Q: What is the target?

A: It is a DUF2442 domain-containing protein from Cyanobacteriota, possibly just one domain of it. The binder is a nanobody.

Target sequence: MSSMVVKQILSWQIPPDVPNLPANLMSGAIVRLTIEFDGHGYCLLVKETNGDYTFSEWHASLKTAEKRATQLFSPKGRDWETVGLQ

Starting nanobody: QVQLVESGGGLVQPGRSLRLSCAASGYTFRLQQMAWYRQAPGKQRELVASIAFDGYTDYADSVKGRFTISRDNGKNTVYLQMNSLKPEDTAVYYCNVFGSDYWGQGTQVTVSS

The two are predicted to dock like this:
């Protein structure tokens, strides 16, 4: 087992006014957001629920991964479900 | 089709600086997070620094304030400026297109008196 999901939002609709989406991901899309710990760092994973799009970024800490997700996609802390060992 | 070539490693004394380069060829450089990892003998590969498609950077705590990642999209190149080097920074340094199996061969950095 090379990684462990730590936080997730199973269904998140990207708001219409986010400024800097990754290429090929559109506002209004519904995505699954996950943050996985891989033993050394945290991977922010984004998967479009009704398409083939995926996006991933590495971050040194859970805090920076969550902050980046908020910057890109606007979820708040209360939107996350914590899973697995903390 | 994607190729990554690291360079700039060497043997340096503690406190000195090195600048690593990662030249990327093939697919879509500007659309992906690029990262530097390092692996010391007997240890797992660890993230050192990352730079996102829009320039957002992140650093491991052990190098924060000493290392700076940057990119030049015109040259499809990512850099790692390593200042105030310590013996603990000794490792093979790899660049990677995040989310992929594309790795370079690595460049050795040795910090020793």
């Amino acid at each position: 087992m090379s990684s462990m999901v730590v936080k997730q939002i199973l269904s998140w609709q990207i708001p219409p006014d986010v400024p800097n989406l990754p290429a090929n991901l559109m506002s209004g899309a519904i995505v699954r957001l996950t943050i996985e710990f891989d033993g050394h760092g945290y991977c922010l994973l984004v998967k479009e629920t009704n398409g083939d799009y995926t996006f991933s970024e590495w971050h040194a800490s859970l805090k920076t991964a969550e902050k980046r997700a908020t910057q890109l996609f606007s979820p708040k802390g209360r939107d996350w479900e914590t899973v697995g060992l903390q | 089709q994607v190729q990554l070539v690291e360079s700039g490693g060497g043997l340096v004394q503690p406190g000195r600086s090195l600048r690593l380069s990662c030249a990327a060829s093939g697919y879509t450089f500007r659309l992906q997070q690029m990262a530097w990892y390092r692996q010391a003998p007997g240890k797992q590969r660890e993230l050192v620094a990352s730079i996102a498609f829009d320039g957002y950077t992140d650093y491991a705590d052990s190098v924060k304030g000493r290392f700076t990642i940057s990119r030049d999209n015109g040259k499809n190149t990512v850099y790692l400026q390593m200042n105030s080097l310590k013996p603990e920074d000794t490792a093979v340094y790899y660049c990677n297109v995040f989310g992929s199996d594309y790795w370079g061969q690595g460049t050795q950095v040795t910090v020793s008196s």

Residues are numbered sequentially along each chain, with no antibody numbering scheme. All structures and binding outcomes here are computed, and none has been checked by experiment.

Q: Where does the nanobody sit?

A: It lies along the target's strand from Phe55 to His59, near Cys43, flanked by a helix bearing Thr64, Arg68 and Leu72 and a loop from Asn20 to Ala23. CDR2 supplies much of the contact, helped by CDR1, CDR3 and the framework.

Q: What happens when the starting design takes S50N in CDR2 and F98D in CDR3?

A: The pair is predicted to impair binding, so the start remains the running best. The binder's Ser50 hydrogen-bonds to the backbone of target Trp58, while Phe98 rests against target Cys43, Ser56, Glu57 and Trp58. The mutant has no reliable pose. Trading a ring for a negative charge near Glu57 looks unfavorable, but either mutation could be responsible.

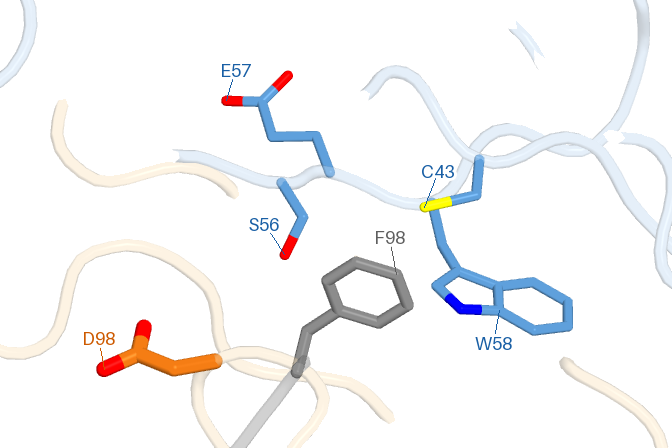
F98D laid onto the earlier pose beside target Cys43, Ser56, Glu57 and Trp58, with the old side chain gray, the new one orange and target residues blue. Dashes in these pictures mark polar contacts in a single prediction; some don't hold up in repeat predictions, and the text doesn't count them.

Q: What about F53P with D54Q, both in CDR2?

A: Predicted affinity decreases sharply. In the running best, Phe53 nestles among the target's Leu21, Pro22, Phe55 and Leu72, and Asp54 forms a salt bridge with target Arg68. The mutations remove both the aromatic ring and the charge, and proline may also distort the loop. No dependable placement emerges.

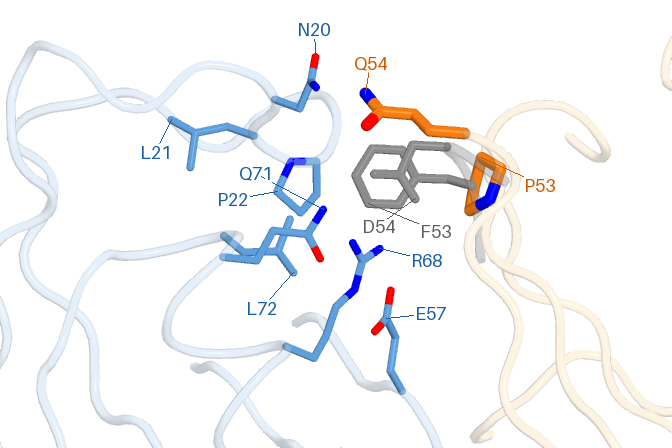
F53P and D54Q laid onto the earlier pose near target Leu21, Pro22, Arg68 and Leu72.

Q: And Y56F with Y59F, also in CDR2?

A: The modelled interface improves, and this design becomes the running best. Each mutation removes a hydroxyl. Binder Tyr56 lies against target His59 and Arg68, and Phe56 keeps those contacts while adding Thr64. Binder residue 59 only grazes target Ala60 either way. A less polar ring may sit better against the helix, though neither mutation is tested alone. The gain comes despite binder Asp58 losing its hydrogen bonds to target His59 and Thr64.

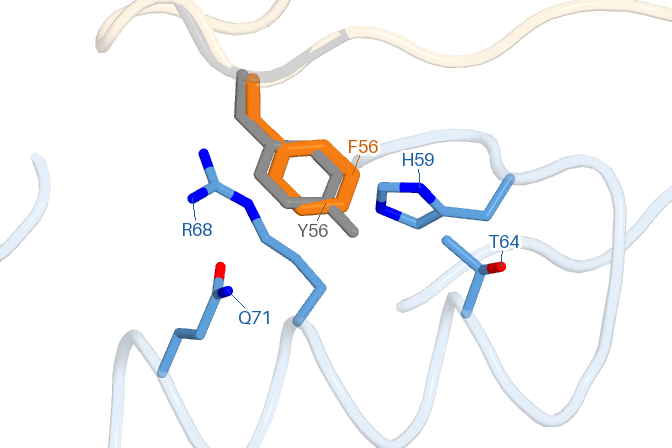
Y56F beside target His59, Thr64, Arg68 and Gln71.

Q: What does F98Y do in CDR3?

A: It is predicted to be advantageous and is carried forward. Tyrosine covers the same target residues as phenylalanine: Cys43, Ser56, Glu57 and Trp58. Elsewhere, binder Asp58 regains its hydrogen bond to target His59. The hydroxyl may suit this partly polar surface, but it shows no hydrogen bond of its own, so the contacts explain the gain only in part.

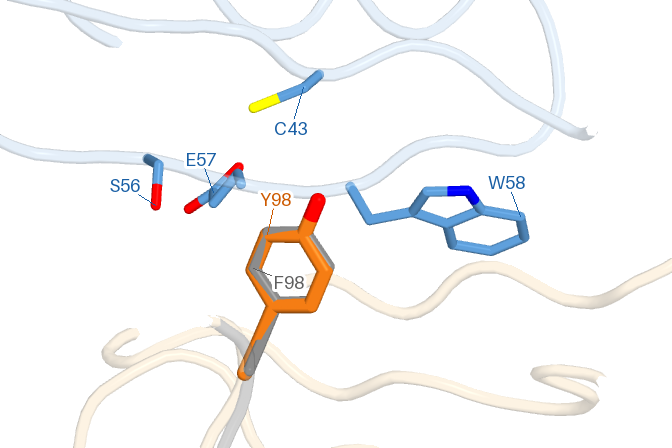
F98Y beside target Cys43, Ser56, Glu57 and Trp58.

Q: How does D54Q fare by itself?

A: It is predicted to be severely damaging. In the running best, Asp54 hydrogen-bonds to target Asn20 and pairs with Arg68, although it also lies near the like-charged Glu57. Glutamine is longer and neutral, and with it the nanobody cannot be placed with confidence. The salt bridge seems to outweigh any repulsion, though length could matter too.

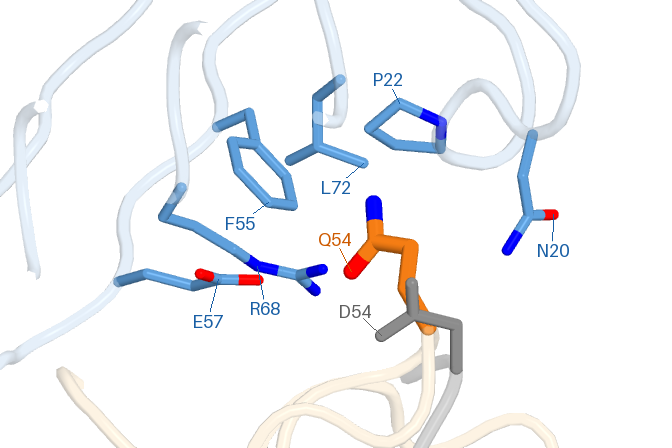
D54Q laid onto the earlier pose near target Asn20, Glu57 and Arg68.

Q: What about Y98L in CDR3?

A: The modelled interface deteriorates greatly, so Tyr98 stays. Leucine touches only target Trp58, giving up Cys43, Ser56 and Glu57, and binder Asp58 loses its hydrogen bond to target His59. A smaller, branched side chain apparently cannot span the surface that a flat ring covers.

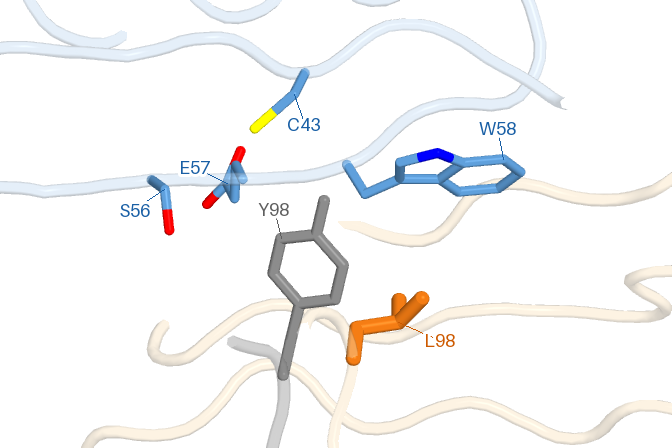
Y98L beside target Cys43, Ser56, Glu57 and Trp58.

Q: What comes of R30N in CDR1 together with F53L in CDR2?

A: Predicted affinity decreases steeply. Binder residue 30 has no lasting contact as arginine or asparagine. Leu53, however, holds none of Phe53's contacts with target Leu21, Pro22, Phe55 and Leu72. Hydrogen bonds from binder Asp54 to target Asn20 and binder Asp58 to target His59 also disappear. The missing ring is the likelier cause, though the pair cannot establish that.

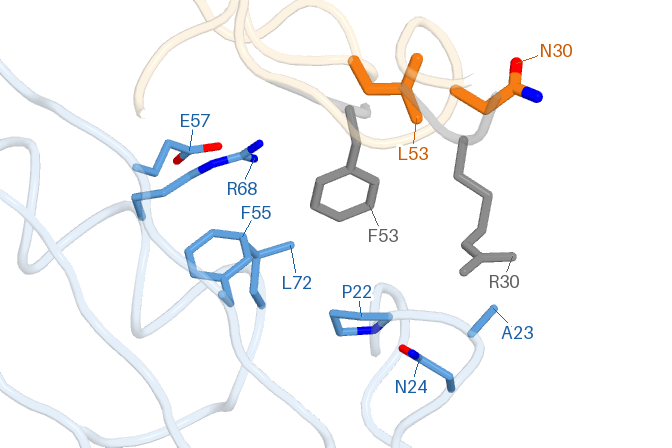
F53L and R30N, with target residues including Pro22, Ala23, Phe55 and Leu72.

Q: And S50M with F56T, both in CDR2?

A: They are predicted to impair binding heavily. In the running best, Ser50 just brushes target Trp58, and Phe56 lies across target His59, Thr64 and Arg68. Methionine may crowd the strand, while threonine may be too short to replace the ring. With no trustworthy pose, neither explanation can be singled out.

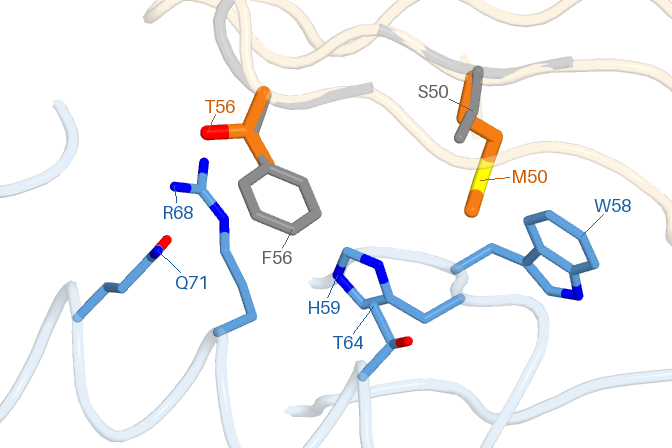
F56T and S50M laid onto the earlier pose near target Trp58, His59, Thr64 and Arg68.

Q: What does Q33N do in CDR1?

A: It is predicted to improve binding, giving a new running best. Gln33 contacts target Glu57 and Trp58 and hydrogen-bonds to the Trp58 backbone. Asn33 instead meets target Phe55 and hydrogen-bonds to Glu57 and the backbone of Ser56. Elsewhere, binder Ser50 bonds to the target's Trp58 backbone, binder Asp58 settles against that same tryptophan, and binder Leu31 reaches target Ala23. The shorter amide plausibly lets the surfaces fit more snugly.

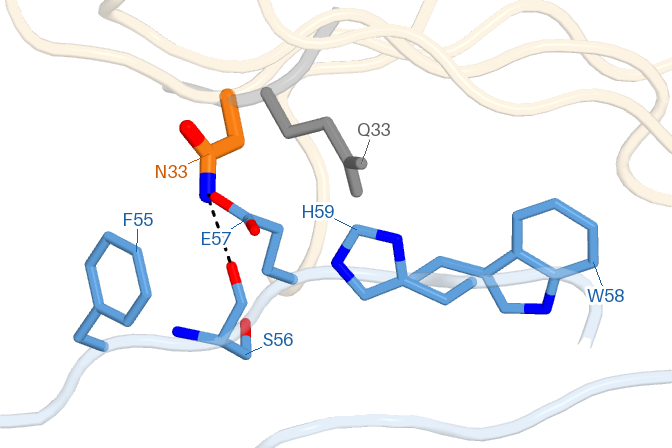
Q33N beside the target strand from Phe55 to His59.

Q: What happens with D58S in CDR2 and Y98F in CDR3?

A: The combination is predicted to be highly damaging. Binder Asp58 sits against target Trp58, His59 and Ala60, hydrogen-bonding to His59 and the Ala60 backbone. Serine may be too short for this, and the mutant's placement is uncertain. Phe98 covers the same strand patch as Tyr98 in earlier designs, so suspicion falls more on D58S, although that mutation is never isolated.

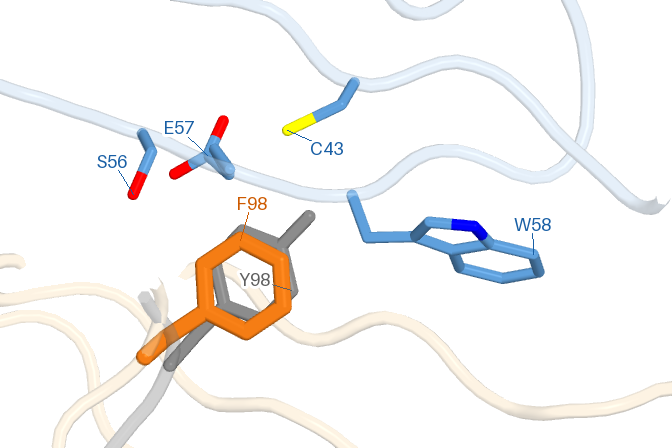
Y98F beside target Cys43, Ser56, Glu57 and Trp58.

Q: How about Y98I in CDR3?

A: Predicted affinity decreases by a wide margin. Of the tyrosine's target partners, isoleucine retains only Ser56, and binder Asn33 loses its hydrogen bond to target Glu57. Together with the leucine result, this suggests that hydrophobicity is insufficient without a ring's breadth.

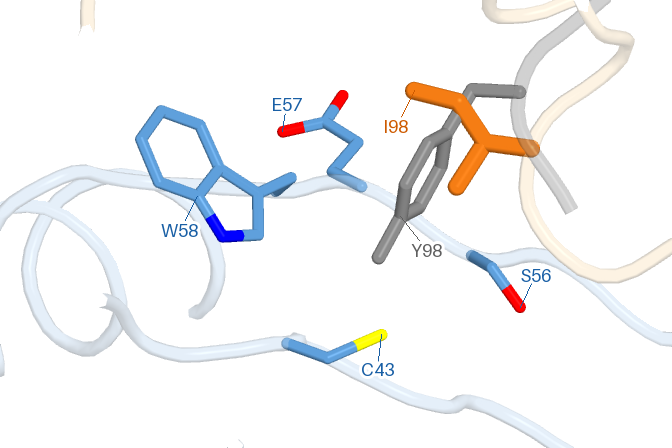
Y98I beside target Cys43, Ser56, Glu57 and Trp58.

Q: And L31S in CDR1?

A: It is predicted to be tolerated, with essentially no change, and the running best keeps Leu31. Leucine leans on target Ala23, whereas serine scarcely reaches it. That contact appears to contribute little.

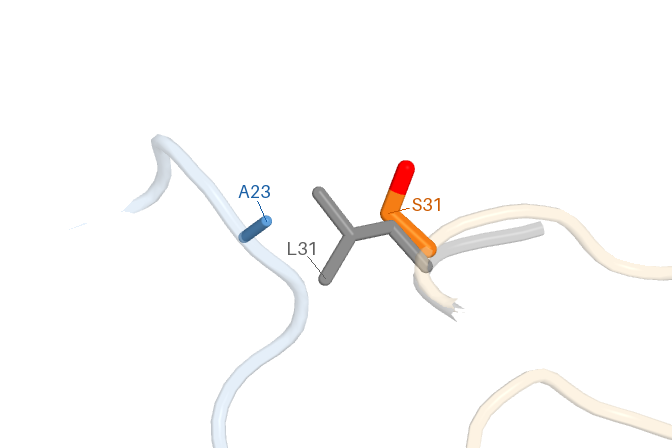
L31S beside target Ala23.

Q: What does D54N do in CDR2?

A: The modelled interface deteriorates drastically, and no convincing pose remains. Asparagine is nearly the size of aspartate and could in principle still hydrogen-bond to target Asn20, but it cannot form the salt bridge with Arg68. Since both neutral amides fare so poorly, the negative charge is probably what counts.

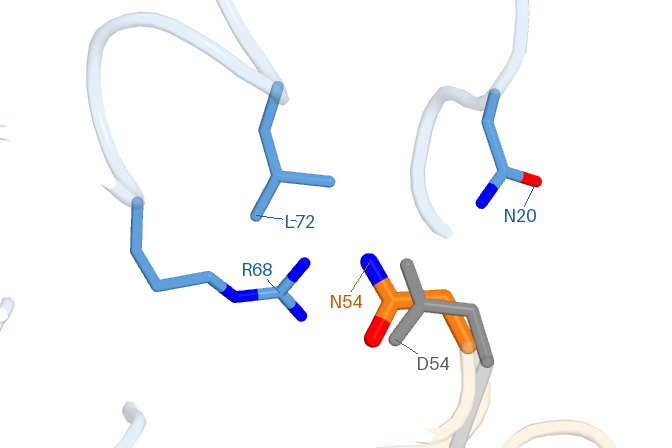
D54N laid onto the earlier pose near target Asn20, Arg68 and Leu72.

Q: What about F53Q in CDR2 with Y98W in CDR3?

A: Together they are predicted to impair binding severely, leaving the pose unresolved. Glutamine brings a polar group to the hydrophobic patch of target Leu21, Pro22, Phe55 and Leu72. Tryptophan stays aromatic but may be too bulky for the tyrosine's place by target Cys43 and Trp58. Its own effect cannot be read from this pair.

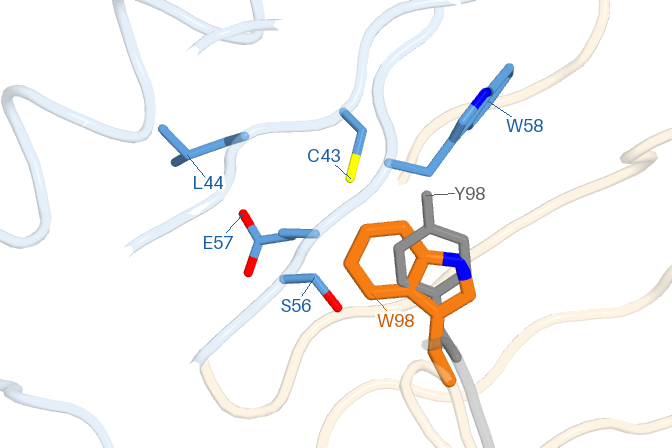
Y98W laid onto the earlier pose near target Cys43, Leu44, Ser56, Glu57 and Trp58.

Q: How does F59L fare in CDR2?

A: Predicted affinity is about the same, and Phe59 is retained. Either side chain only skims target Trp58 and Ala60, so this binder position seems not to need a ring.

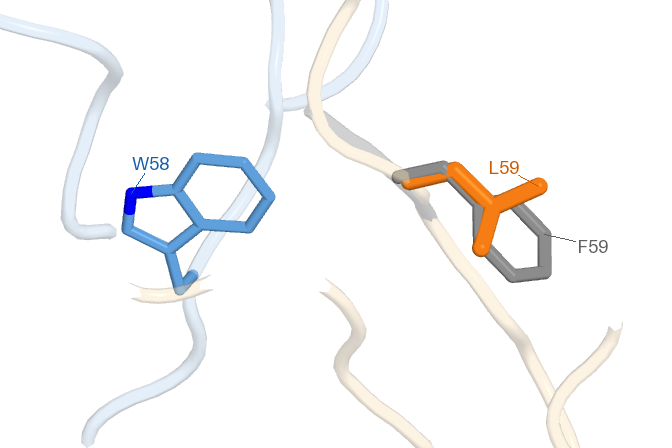
F59L beside target Trp58.

Q: And F53L with F59I, both in CDR2?

A: A large decrease in affinity is predicted, with no well-defined pose. Binder Phe59 is marginal to the interface and tolerates leucine, whereas Phe53 fills the patch between target Leu21, Pro22, Phe55 and Leu72. Every design replacing Phe53 fares much worse, which points to that ring, although each also carries a second mutation.

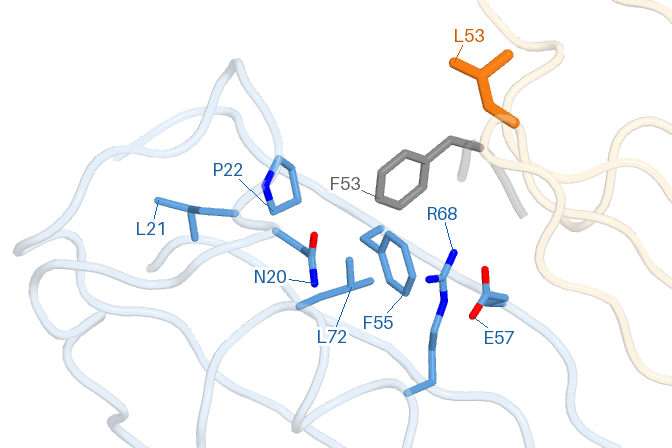
F53L laid onto the earlier pose near target Leu21, Pro22, Phe55 and Leu72.

Q: Which design is best overall?

A: It is the one carrying Q33N, Y56F, Y59F and F98Y. Its modelled interface is confident, and it is predicted to bind far better than the start.

Final sequence: QVQLVESGGGLVQPGRSLRLSCAASGYTFRLQNMAWYRQAPGKQRELVASIAFDGFTDFADSVKGRFTISRDNGKNTVYLQMNSLKPEDTAVYYCNVYGSDYWGQGTQVTVSS

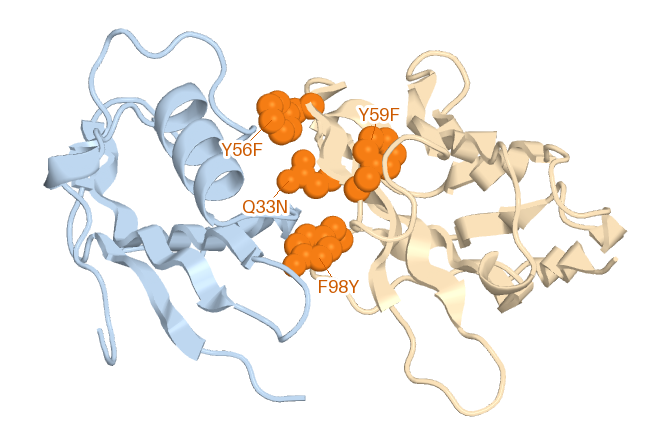
The whole final complex, with the target pale blue, the binder pale orange and side chains that differ from the start as orange spheres.

Q: What does this target want from a binder?

A: The predictions favor aromatic rings supported by well-placed polar groups. Binder position 98 does best with tyrosine over target Cys43 and Ser56 to Trp58. Position 54 needs a negative charge facing target Arg68, and position 33 prefers asparagine to glutamine against the target strand.

On less direct evidence, they favor binder Phe53 in the hydrophobic patch, Phe56 against the helix, a small Ser50 by the target's Trp58 backbone, and Asp58 bonding to target His59 and Ala60. The binder's framework Leu47 also contacts target Trp58 but is never varied. Binder positions 31 and 59 allow some freedom.

The changes to avoid are neutralizing Asp54, putting branched aliphatic side chains at 98 and, probably, giving up the ring at 53.